Side-chain replacements in an antibody Fv modelled against peptidyl-tRNA hydrolase

The target is peptidyl-tRNA hydrolase from Parachela, possibly a single domain of it: MSAAQRGLYPTSDFVPKAECLRELTGMGFDQETCIQALFYTGNNNTDAAVSWVFDNQGMSPQVGGMLRAGNPAGDWGGIVADGECKMVIVVNSALKMSPGKIAAQSAHAAIGAYRMIWESDGSAGNEQKSWLRKWEMDGETTIVLSGDDAPHLESLEQRAKDRGLVVLIVSDAGRTEVASGAKTALCIFGEKDKVDSITRSLQVFR

The starting Fv, with its heavy (H:) and light (L:) chains each numbered sequentially, is: VH: QVQLLESGAELARPGASVKLSCKASGYTFTSYDMQWVRQRPGQGLEWIGAINPKYGGTRYSQKFKGKATLTADTSSSTASMQLSSLASEDSAVYYCARLVDPKHYWGQGTSVTVSS VL: DIQMTQSPSSLSASLGGKVTITCKANQDIINELAWYQHKPGKGPRLLIYYASFLKSGISSRFSGSGSGRDYSFSISNLEPEDAATYYCLQLEDFPLTFGGGTKLEIK

Folding the sequences together gives this model.
Amino acid sequence: MSAAQRGLYPTSDFVPKAECLRELTGMGFDQETCIQALFYTGNNNTDAAVSWVFDNQGMSPQVGGMLRAGNPAGDWGGIVADGECKMVIVVNSALKMSPGKIAAQSAHAAIGAYRMIWESDGSAGNEQKSWLRKWEMDGETTIVLSGDDAPHLESLEQRAKDRGLVVLIVSDAGRTEVASGAKTALCIFGEKDKVDSITRSLQVFR
Amino acid sequence: QVQLLESGAELARPGASVKLSCKASGYTFTSYDMQWVRQRPGQGLEWIGAINPKYGGTRYSQKFKGKATLTADTSSSTASMQLSSLASEDSAVYYCARLVDPKHYWGQGTSVTVSS
Amino acid sequence: DIQMTQSPSSLSASLGGKVTITCKANQDIINELAWYQHKPGKGPRLLIYYASFLKSGISSRFSGSGSGRDYSFSISNLEPEDAATYYCLQLEDFPLTFGGGTKLEIK
């Protein structure tokens, strides 16, 4: 994973201070949360780590299953991934698209990625479908972020591909004299930790 | 415009400490790690460490543990590096940098000279 | 730690020519590599990020390629202002590590 892009986070080599970790876990926080808190607050100060935990508590939506009660024939049965999954849509800010165009291009990116997963096969396709089922059960978390320009979107696409994530980049149909369309939006989908490692440094689209 | 503006040149005696500053502007200071890099005369670039300015978490190159201390002040958007127990080998140009694609930003460099 | 071996350490070439600089990592860095130009008295200048992507505003005379452990950087149609020291930087894992540098002279 890219250390510079993701930023500082705990690695397997990080050793939390035992007295701080014991104090935090004794308060009832799970060990993984405590390790992250100690890492992000300098592995030195239980009070700072507790403050960090409260600032980050309940950040992810928790939903019951996304199964529809009205579909008893159920083609929703299948392997569900264990970990959280996330969809990110990166918009090309250099194009200065109108809100309606952004909405349309984002929809194309999401639908295209969804279709790719549904049409995939083999063990990789089965894993991607398990991510999709988990994401659907958990409320279909989707974040829209800002990318600088087309080369930036292409670099994010390649970085996501290199890490086995689902990606789809959208081009505008050739409405200019140039045959190739501009890259308008990029969907990145998969396991939350991997998606975050690529997109955490991007700003929310405004 | 993203800018990293470093503090001015430092002249120090052996055994002293100096504190270098890096004021960031043109972006959300707390959203990106700040990296520190040095270059000794006639040598290549060396990574010193990084700080997460939102939470204060740090990572150091093994060579600089005990030598460098990184801090960040979110109210002034300023990252700082304290160099302690200065020796002649600490004479170098020190840079702060934000190394996140697709654009990397560097300060202009702060010269530190340690002389007896 | 990831170590970067950059070659050559110095290089002399003619105007209009082409040069190639290499960096080799001691483990896979999955394209997490940048190429910098550094001139005395200035901060390093980013040329290439993620192994092969040209930073906005940089001449297409600069290019990067490679994968895994082995990466290359080229400058074509050399100009006088290309005289500088060039560095690779691996960004895959801490500690971040630079190649040893290549001093390019234009004769």
């Amino acid at each position: 994973m890219s250390a510079a892009q993701r930023g500082l986070y705990p690695t397997s080599d990080f050793v939390p201070k035992a007295e701080c970790l014991r104090e935090l876990t004794g308060m009832g926080f799970d060990q993984e949360t405590c390790i992250q808190a100690l890492f992000y607050t300098g592995n030195n100060n239980t009070d700072a780590a507790v403050s960090w935990v409260f600032d980050n508590q309940g950040m992810s939506p928790q939903v019951g299953g996304m199964l529809r009660a009205g579909n008893p024939a159920g083609d929703w049965g299948g392997i569900v991934a264990d970990g959280e999954c996330k969809m990110v849509i990166v918009v090309n800010s250099a194009l200065k698209m109108s809100p309606g165009k952004i909405a349309a291009q984002s929809a194309h990116a999401a639908i295209g990625a969804y279709r790719m997963i549904w049409e995939s096969d083999g063990s990789a396709g089965n894993e991607q479908k398990s991510w999709l089922r988990k994401w659907e059960m958990d409320g279909e978390t989707t974040i829209v972020l800002s990318g600088d320009d087309a080369p930036h979107l292409e670099s994010l696409e390649q970085r996501a591909k290199d890490r086995g994530l689902v990606v789809l980049i959208v081009s505008d149909a050739g409405r200019t004299e140039v045959a190739s369309g501009a890259k308008t939006a990029l969907c990145i989908f998969g396991e939350k930790d991997k998606v975050d490692s690529i997109t955490r440094s991007l700003q929310v689209f405004r | 415009q993203v800018q990293l503006l470093e503090s001015g040149a430092e002249l120090a005696r052996p055994g002293a400490s100096v504190k270098l500053s890096c004021k960031a502007s043109g972006y959300t200071f707390t959203s990106y790690d700040m990296q520190w890099v040095r270059q000794r005369p006639g040598q290549g670039l060396e990574w010193i460490g990084a700080i997460n300015p939102k939470y204060g978490g740090t990572r150091y190159s093994q060579k600089f543990k005990g030598k460098a201390t990184l801090t960040a002040d979110t109210s002034s958007s300023t990252a700082s590096m304290q160099l302690s127990s200065l020796a002649s080998e600490d004479s170098a140009v020190y840079y702060c940098a934000r190394l996140v694609d697709p654009k990397h930003y560097w300060g202009q460099g702060t010269s530190v000279t340690v002389s007896s | 730690d990831i170590q970067m071996t950059q070659s050559p350490s110095s290089l002399s070439a003619s105007l209009g020519g082409k040069v190639t600089i290499t960096c080799k990592a001691n483990q896979d860095i999955i394209n997490e590599l940048a190429w910098y130009q550094h001139k005395p008295g200035k901060g390093p200048r980013l040329l290439i990020y993620y192994a092969s992507f040209l930073k906005s505003g940089i001449s297409s005379r600069f290019s990067g390629s490679g994968s895994g452990r082995d990466y290359s950087f080229s400058i074509s149609n050399l100009e006088p202002e290309d005289a500088a020291t060039y560095y690779c930087l691996q960004l895959e894992d801490f500690p971040l590590t630079f190649g040893g540098g290549t001093k390019l002279e234009i004769k």

All structures and effects described here are computed predictions, and none rests on a binding measurement.

The first variant combines H:G56K, H:D101T and L:F94L. In the starting template, H:Asp101 of CDR-H3 hydrogen bonds to the target's Gln5 and forms a salt bridge with Arg159 (unprefixed residues are always the target's). L:Phe94 packs against Ala3 and Leu8, and H:Gly56 grazes Tyr40. The combination is predicted to weaken binding greatly, and no reliable complex emerges. Losing the charge opposite Arg159 is one plausible cause.

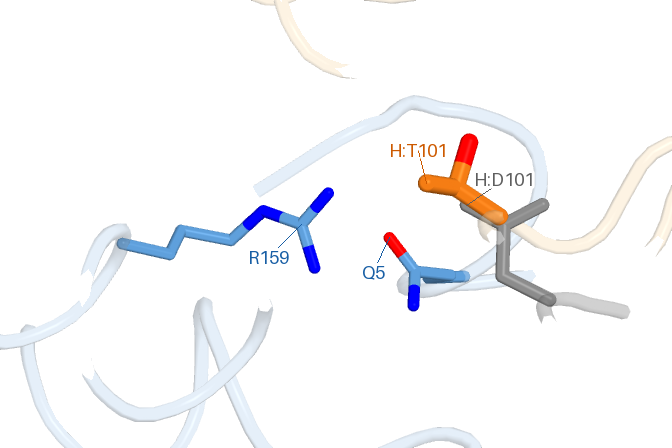
H:D101T beside Gln5 and Arg159, with the old side chain in gray, the new one in orange and target residues in blue. Throughout, dashed lines are the polar contacts of just the one model drawn; a bond that most other predictions lack is treated as absent in the text.

H:S31N alters a CDR-H1 serine that only brushes Gln203. Predicted affinity is essentially unchanged, and the template stands. The asparagine finds no lasting partner, suggesting that this position contributes little.

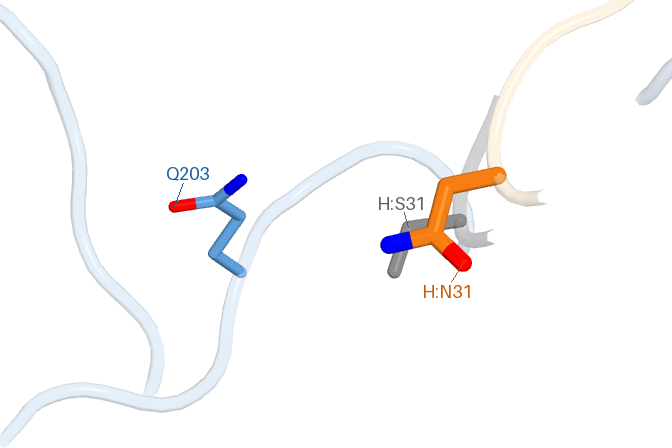
H:S31N near Gln203.

L:Y49A and L:F53L replace two aromatics lying against a target helix, the framework tyrosine on Ser155 and the CDR-L2 phenylalanine on Glu154, Ser155 and Gln158. The pair is computed to be highly unfavorable. The Fv cannot be placed with confidence, perhaps because the smaller side chains leave the helix poorly covered.

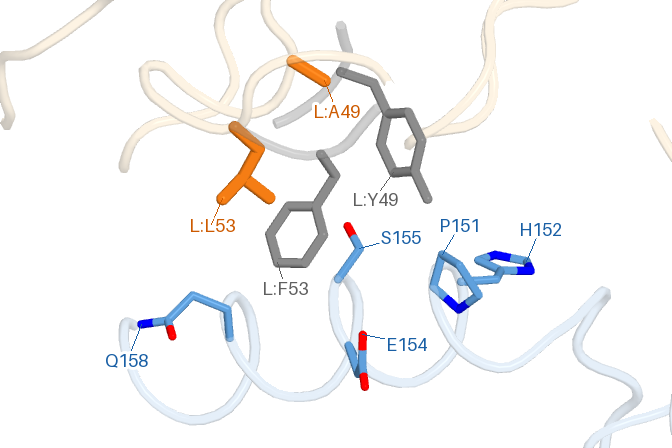
L:Y49A and L:F53L with His152, Glu154, Ser155 and Gln158.

The next variant joins H:V100R to L:L91G. H:Val100 lightly touches Ala4, Gln5 and Ser201, while L:Leu91 packs on Ala4 and hydrogen bonds, backbone to backbone, with Ala3 and Ala4. These replacements are expected to reduce affinity. Glycine keeps the backbone bonds and the arginine reaches the backbone of Ser201, but this may not repay the lost leucine packing, even though L:Leu96 now meets Ala4.

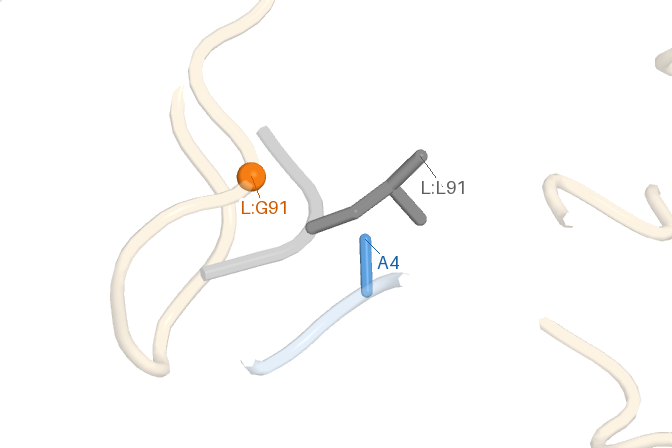
L:L91G next to Ala4.

L:E32D shortens a CDR-L1 glutamate that hydrogen bonds to Ser2 and pairs with Arg159 and Arg163. It is predicted to strengthen binding, and the variant becomes the template. Aspartate retains Ser2 and Arg159 but gives up Arg163 in this model, while L:Glu92 gains a bond to the Ser2 backbone. The shorter, less flexible acid may let the target's N-terminus settle more closely.

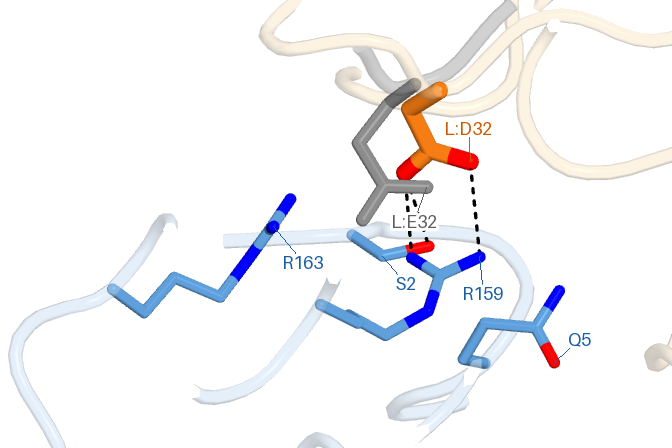
L:E32D among Ser2, Gln5, Arg159 and Arg163.

H:Y55M, L:Y49L and L:E92D follow together. H:Tyr55 of CDR-H2 packs on Tyr40, Thr41 and Trp52, and L:Tyr49 contacts His152 and Ser155. L:Glu92 of CDR-L3 bonds to the backbone from Met1 to Ala3 and pairs with Arg163. A large loss of affinity is expected, and the binding mode becomes uncertain. Either missing ring, or the shorter reach of aspartate, could be responsible.

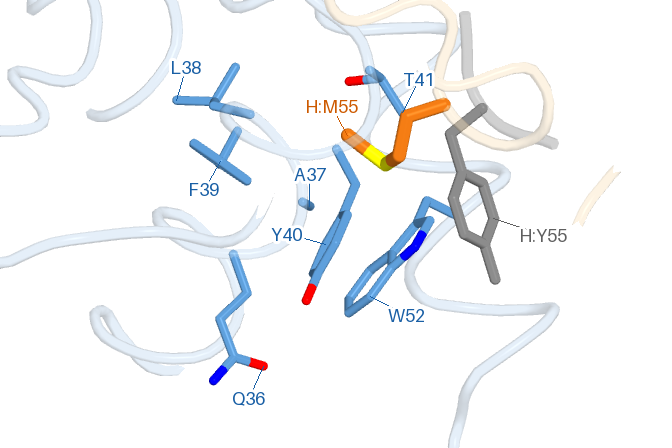
H:Y55M with Phe39, Tyr40, Thr41 and Trp52.

H:K103N and L:Y50W act on a lysine that forms a salt bridge with Asp148 and on a CDR-L2 tyrosine that packs on Gln158 and Arg159 while hydrogen bonding to Asp162 and Arg163. The variant is computed to be strongly unfavorable, with no dependable orientation. Tryptophan is bulkier and lacks the hydroxyl, so it may fit this polar surface poorly, although the lost lysine charge could also matter.

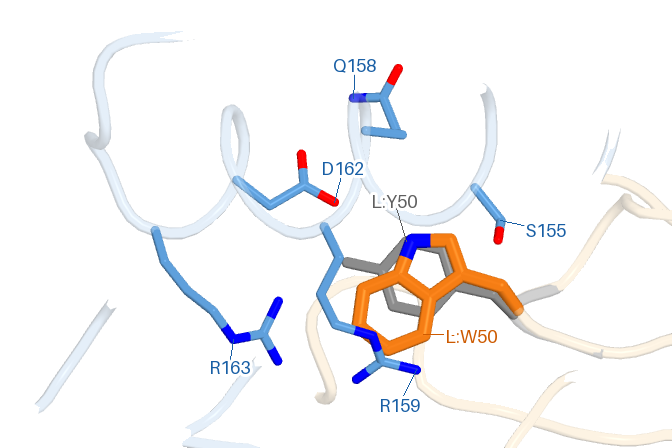
L:Y50W against Gln158, Arg159, Asp162 and Arg163.

Another variant carries H:P102T, L:I30F and the reversion L:D32E. H:Pro102 rests on Asp148 and His152, L:Ile30 on Asp162, and L:Asp32 engages Ser2 and Arg159. Binding is predicted to weaken sharply. Threonine hydrogen bonds to Asp148 and glutamate regains Arg163, but phenylalanine has no stable contact and L:Asn31 loses its bond to Asp162. The reversion probably explains some of the decline, and removing proline may loosen CDR-H3.

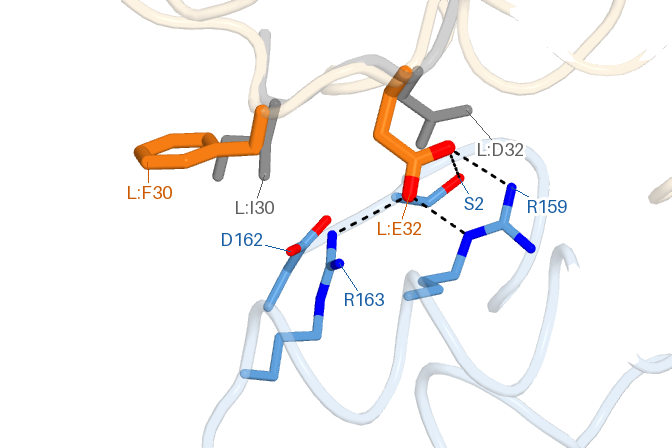
L:D32E and L:I30F with Ser2, Arg159, Asp162 and Arg163.

H:R59I and H:V100L change residues at the margin of contact, the arginine near Leu8 and Phe39 and the valine near Ala4, Gln5 and Ser201. Together they are expected to reduce affinity markedly. Isoleucine packs on Leu8 and Thr11 and leucine on Gln5, yet H:Tyr32 loses its bond to Ser201 and H:Pro102 leaves Asp148. Both variants that enlarge H:Val100 fare worse, hinting that extra bulk there displaces its neighbors.

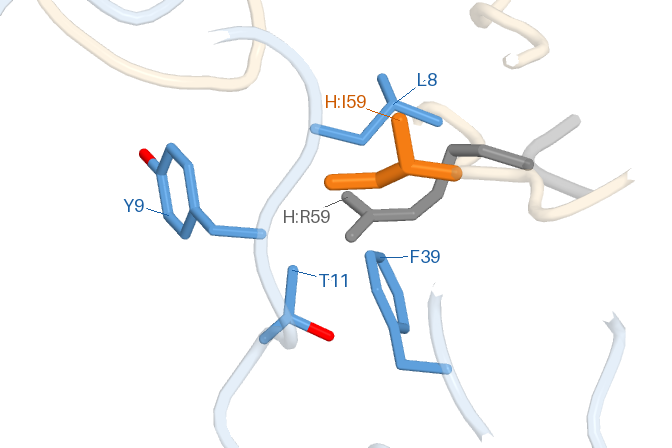
H:R59I near Leu8, Thr11 and Phe39.

H:G57W and H:L99F put aromatics in place of a CDR-H2 glycine, whose backbone bonds to Tyr40, and a leucine that skims Ala4 and Gln5. The computed effect is neutral, so the template is retained. Tryptophan spreads over Leu8, Tyr9, Pro10 and Gln36, and H:Phe99 makes a backbone bond to Gln5. Losing the Tyr40 bond and some contact with Ser2 may offset these gains.

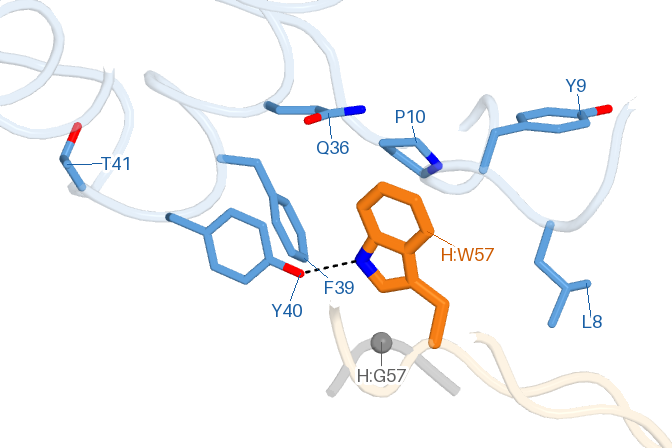
H:G57W with Leu8, Tyr9, Pro10, Gln36 and Tyr40.

H:Y55L, H:G57F and L:Y50S affect the tyrosine on Tyr40 and Trp52, the glycine bonded to Tyr40, and the tyrosine spanning Gln158, Arg159, Asp162 and Arg163. This set is predicted to weaken binding severely and yields no trustworthy pose. Since H:57 has already accommodated tryptophan, the missing tyrosines are the likelier causes.

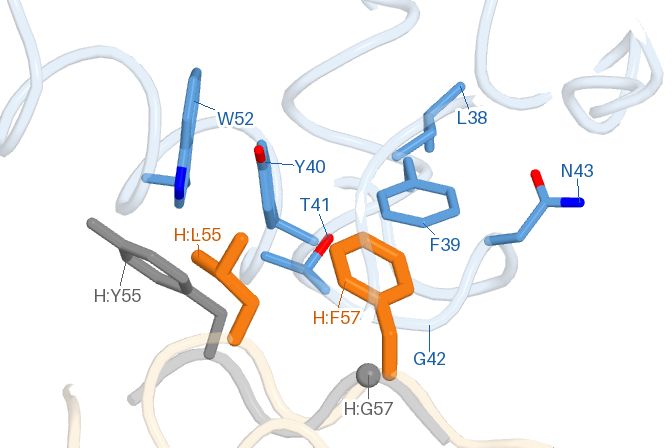
H:Y55L and H:G57F beside Phe39, Tyr40, Thr41 and Trp52.

H:S31N returns alongside H:G57I and L:I30L. The serine has no persistent partner, the glycine bonds to Tyr40, and L:Ile30 packs on Asp162. The variant is expected to enhance affinity, and all three replacements enter the template. H:Ile57 lies on Leu8, Tyr9 and Pro10, H:Asn52 gains a bond to the Leu8 backbone, and L:Leu30 packs on Arg163. H:Asn31 remains unengaged, so the benefit probably comes from one or both of the other changes.

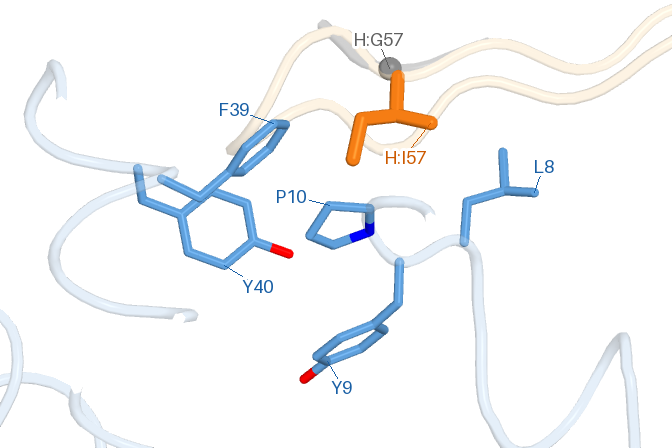
H:G57I with Leu8, Tyr9, Pro10 and Tyr40.

H:K54E and L:S52K alter the charge at the periphery, where the lysine just reaches Trp52 and Asn56 and the serine makes no regular contact. The pair is computed to be favorable and is carried forward. The glutamate only grazes Tyr9 and Ala18, and the new lysine Gln158, while L:Leu96 gains packing on Ala4. Such slight contacts do not explain the result.

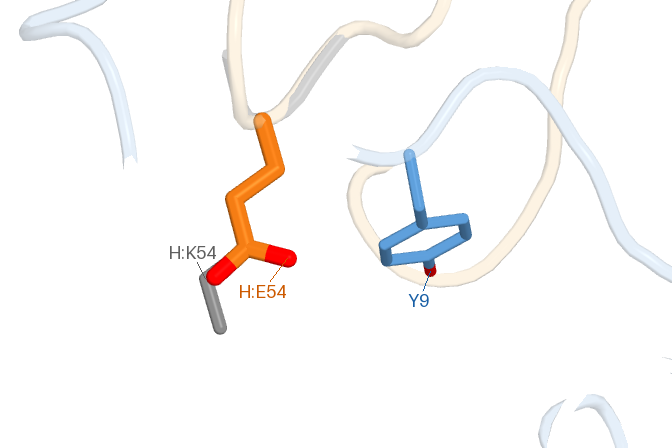
H:K54E near Tyr9.

H:Y55P and L:Y49G are tried next. In the current template H:Tyr55 sits on Tyr9, Pro10 and Val15, having moved from its earlier site, and L:Tyr49 still packs on Ser155. Affinity is expected to fall steeply, and the complex is no longer well defined. Both rings are lost, and proline and glycine may also disturb the local backbone.

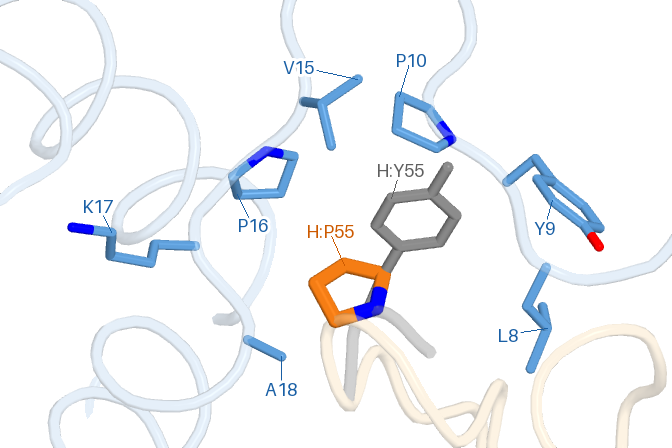
H:Y55P with Tyr9, Pro10 and Val15.

H:T58I, H:K103S and L:Y50D replace a threonine hydrogen bonded to Gln31, a lysine now barely reaching Asp148, and the tyrosine on the Gln158 to Arg163 stretch. The result is computed to be very unfavorable, without a credible docked structure. Aspartate might seem suited to the arginines, but it lacks the ring and could repel Asp162. Isoleucine also removes a hydroxyl near Gln31.

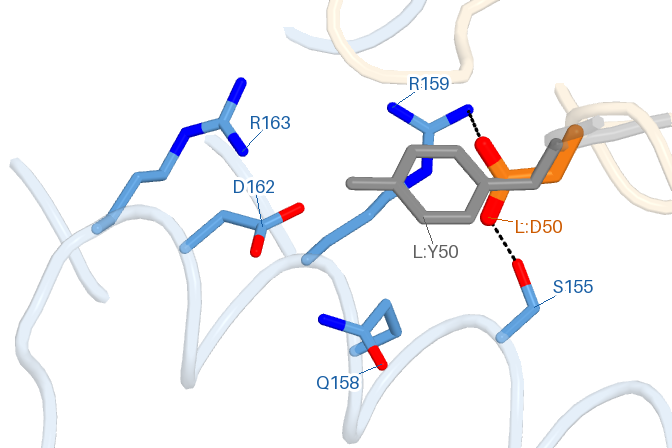
L:Y50D facing Gln158, Arg159, Asp162 and Arg163.

H:I57S replaces the isoleucine packed on Leu8, Tyr9, Pro10 and Leu21. It is predicted to leave binding about the same, and isoleucine stays. Serine hydrogen bonds to the Leu8 backbone, which may compensate for the lost packing. Hydrophobic bulk therefore appears optional here.

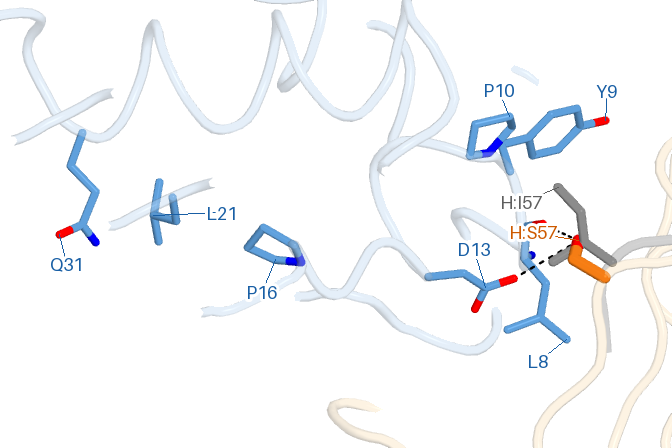
H:I57S among Leu8, Tyr9, Pro10 and Leu21.

H:R59T shortens an arginine that now packs on Leu8. No appreciable change in affinity is expected, and the template is kept. Threonine also packs on Leu8, suggesting that this contact needs neither length nor positive charge.

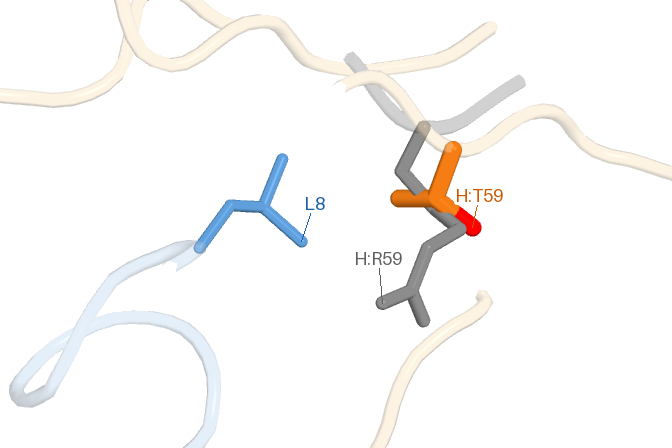
H:R59T beside Leu8.

The best design carries H:S31N, H:K54E, H:G57I, L:I30L, L:E32D and L:S52K. It has a confidently modelled interface and is predicted to bind far more strongly than the starting Fv. Its sequence is: VH: QVQLLESGAELARPGASVKLSCKASGYTFTNYDMQWVRQRPGQGLEWIGAINPEYGITRYSQKFKGKATLTADTSSSTASMQLSSLASEDSAVYYCARLVDPKHYWGQGTSVTVSS VL: DIQMTQSPSSLSASLGGKVTITCKANQDILNDLAWYQHKPGKGPRLLIYYAKFLKSGISSRFSGSGSGRDYSFSISNLEPEDAATYYCLQLEDFPLTFGGGTKLEIK

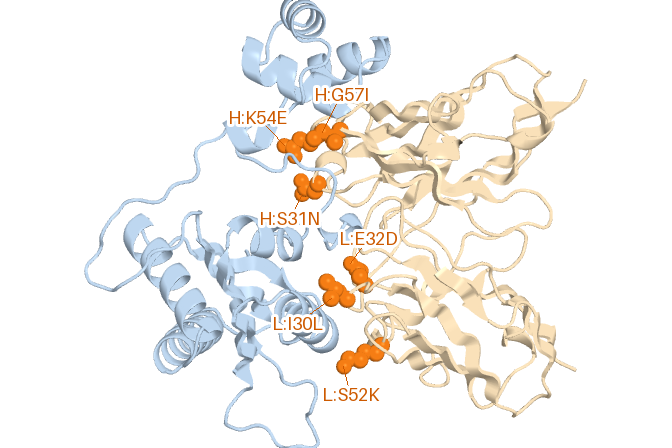
The final complex, with the target in pale blue, the Fv in pale orange and side chains that differ from the start as orange spheres.

The predictions favor a binder that holds both the target's N-terminal segment and the helix from His152 to Arg163. The helix calls for acids opposite its arginines, supplied by H:Asp101, L:Glu92 and L:Asp32, which reaches both Arg159 and Arg163 in the final model. The preference for aspartate over glutamate at L:32 is the only gain traced to a single replacement. The helix also appears to suit the aromatics L:Tyr49, L:Tyr50 and L:Phe53, with H:Pro102 against His152 and L:Asn31 bonded to Asp162.

Along the N-terminal segment, the favored design offers backbone hydrogen bonds from L:Leu91 and L:Glu92, nonpolar packing from L:Phe94 and L:Leu96, and bonds to the Leu8 backbone from H:Asp33 and H:Asn52. H:Tyr55 covers Tyr9, Pro10 and Val15, while H:Thr58 and H:Tyr32 add polar contacts with Gln31 and with Ser201 and Gln203. H:31, H:57 and H:59 accept some variation.

The predictions argue against replacing H:Tyr55, L:Tyr49 or L:Tyr50, removing the charge of H:Asp101, enlarging H:Val100 or stripping the side chain from L:Leu91. These changes were tried only in combination, so their individual costs remain inferences. Added contacts alone are a poor guide, since several variants gain them with no predicted benefit.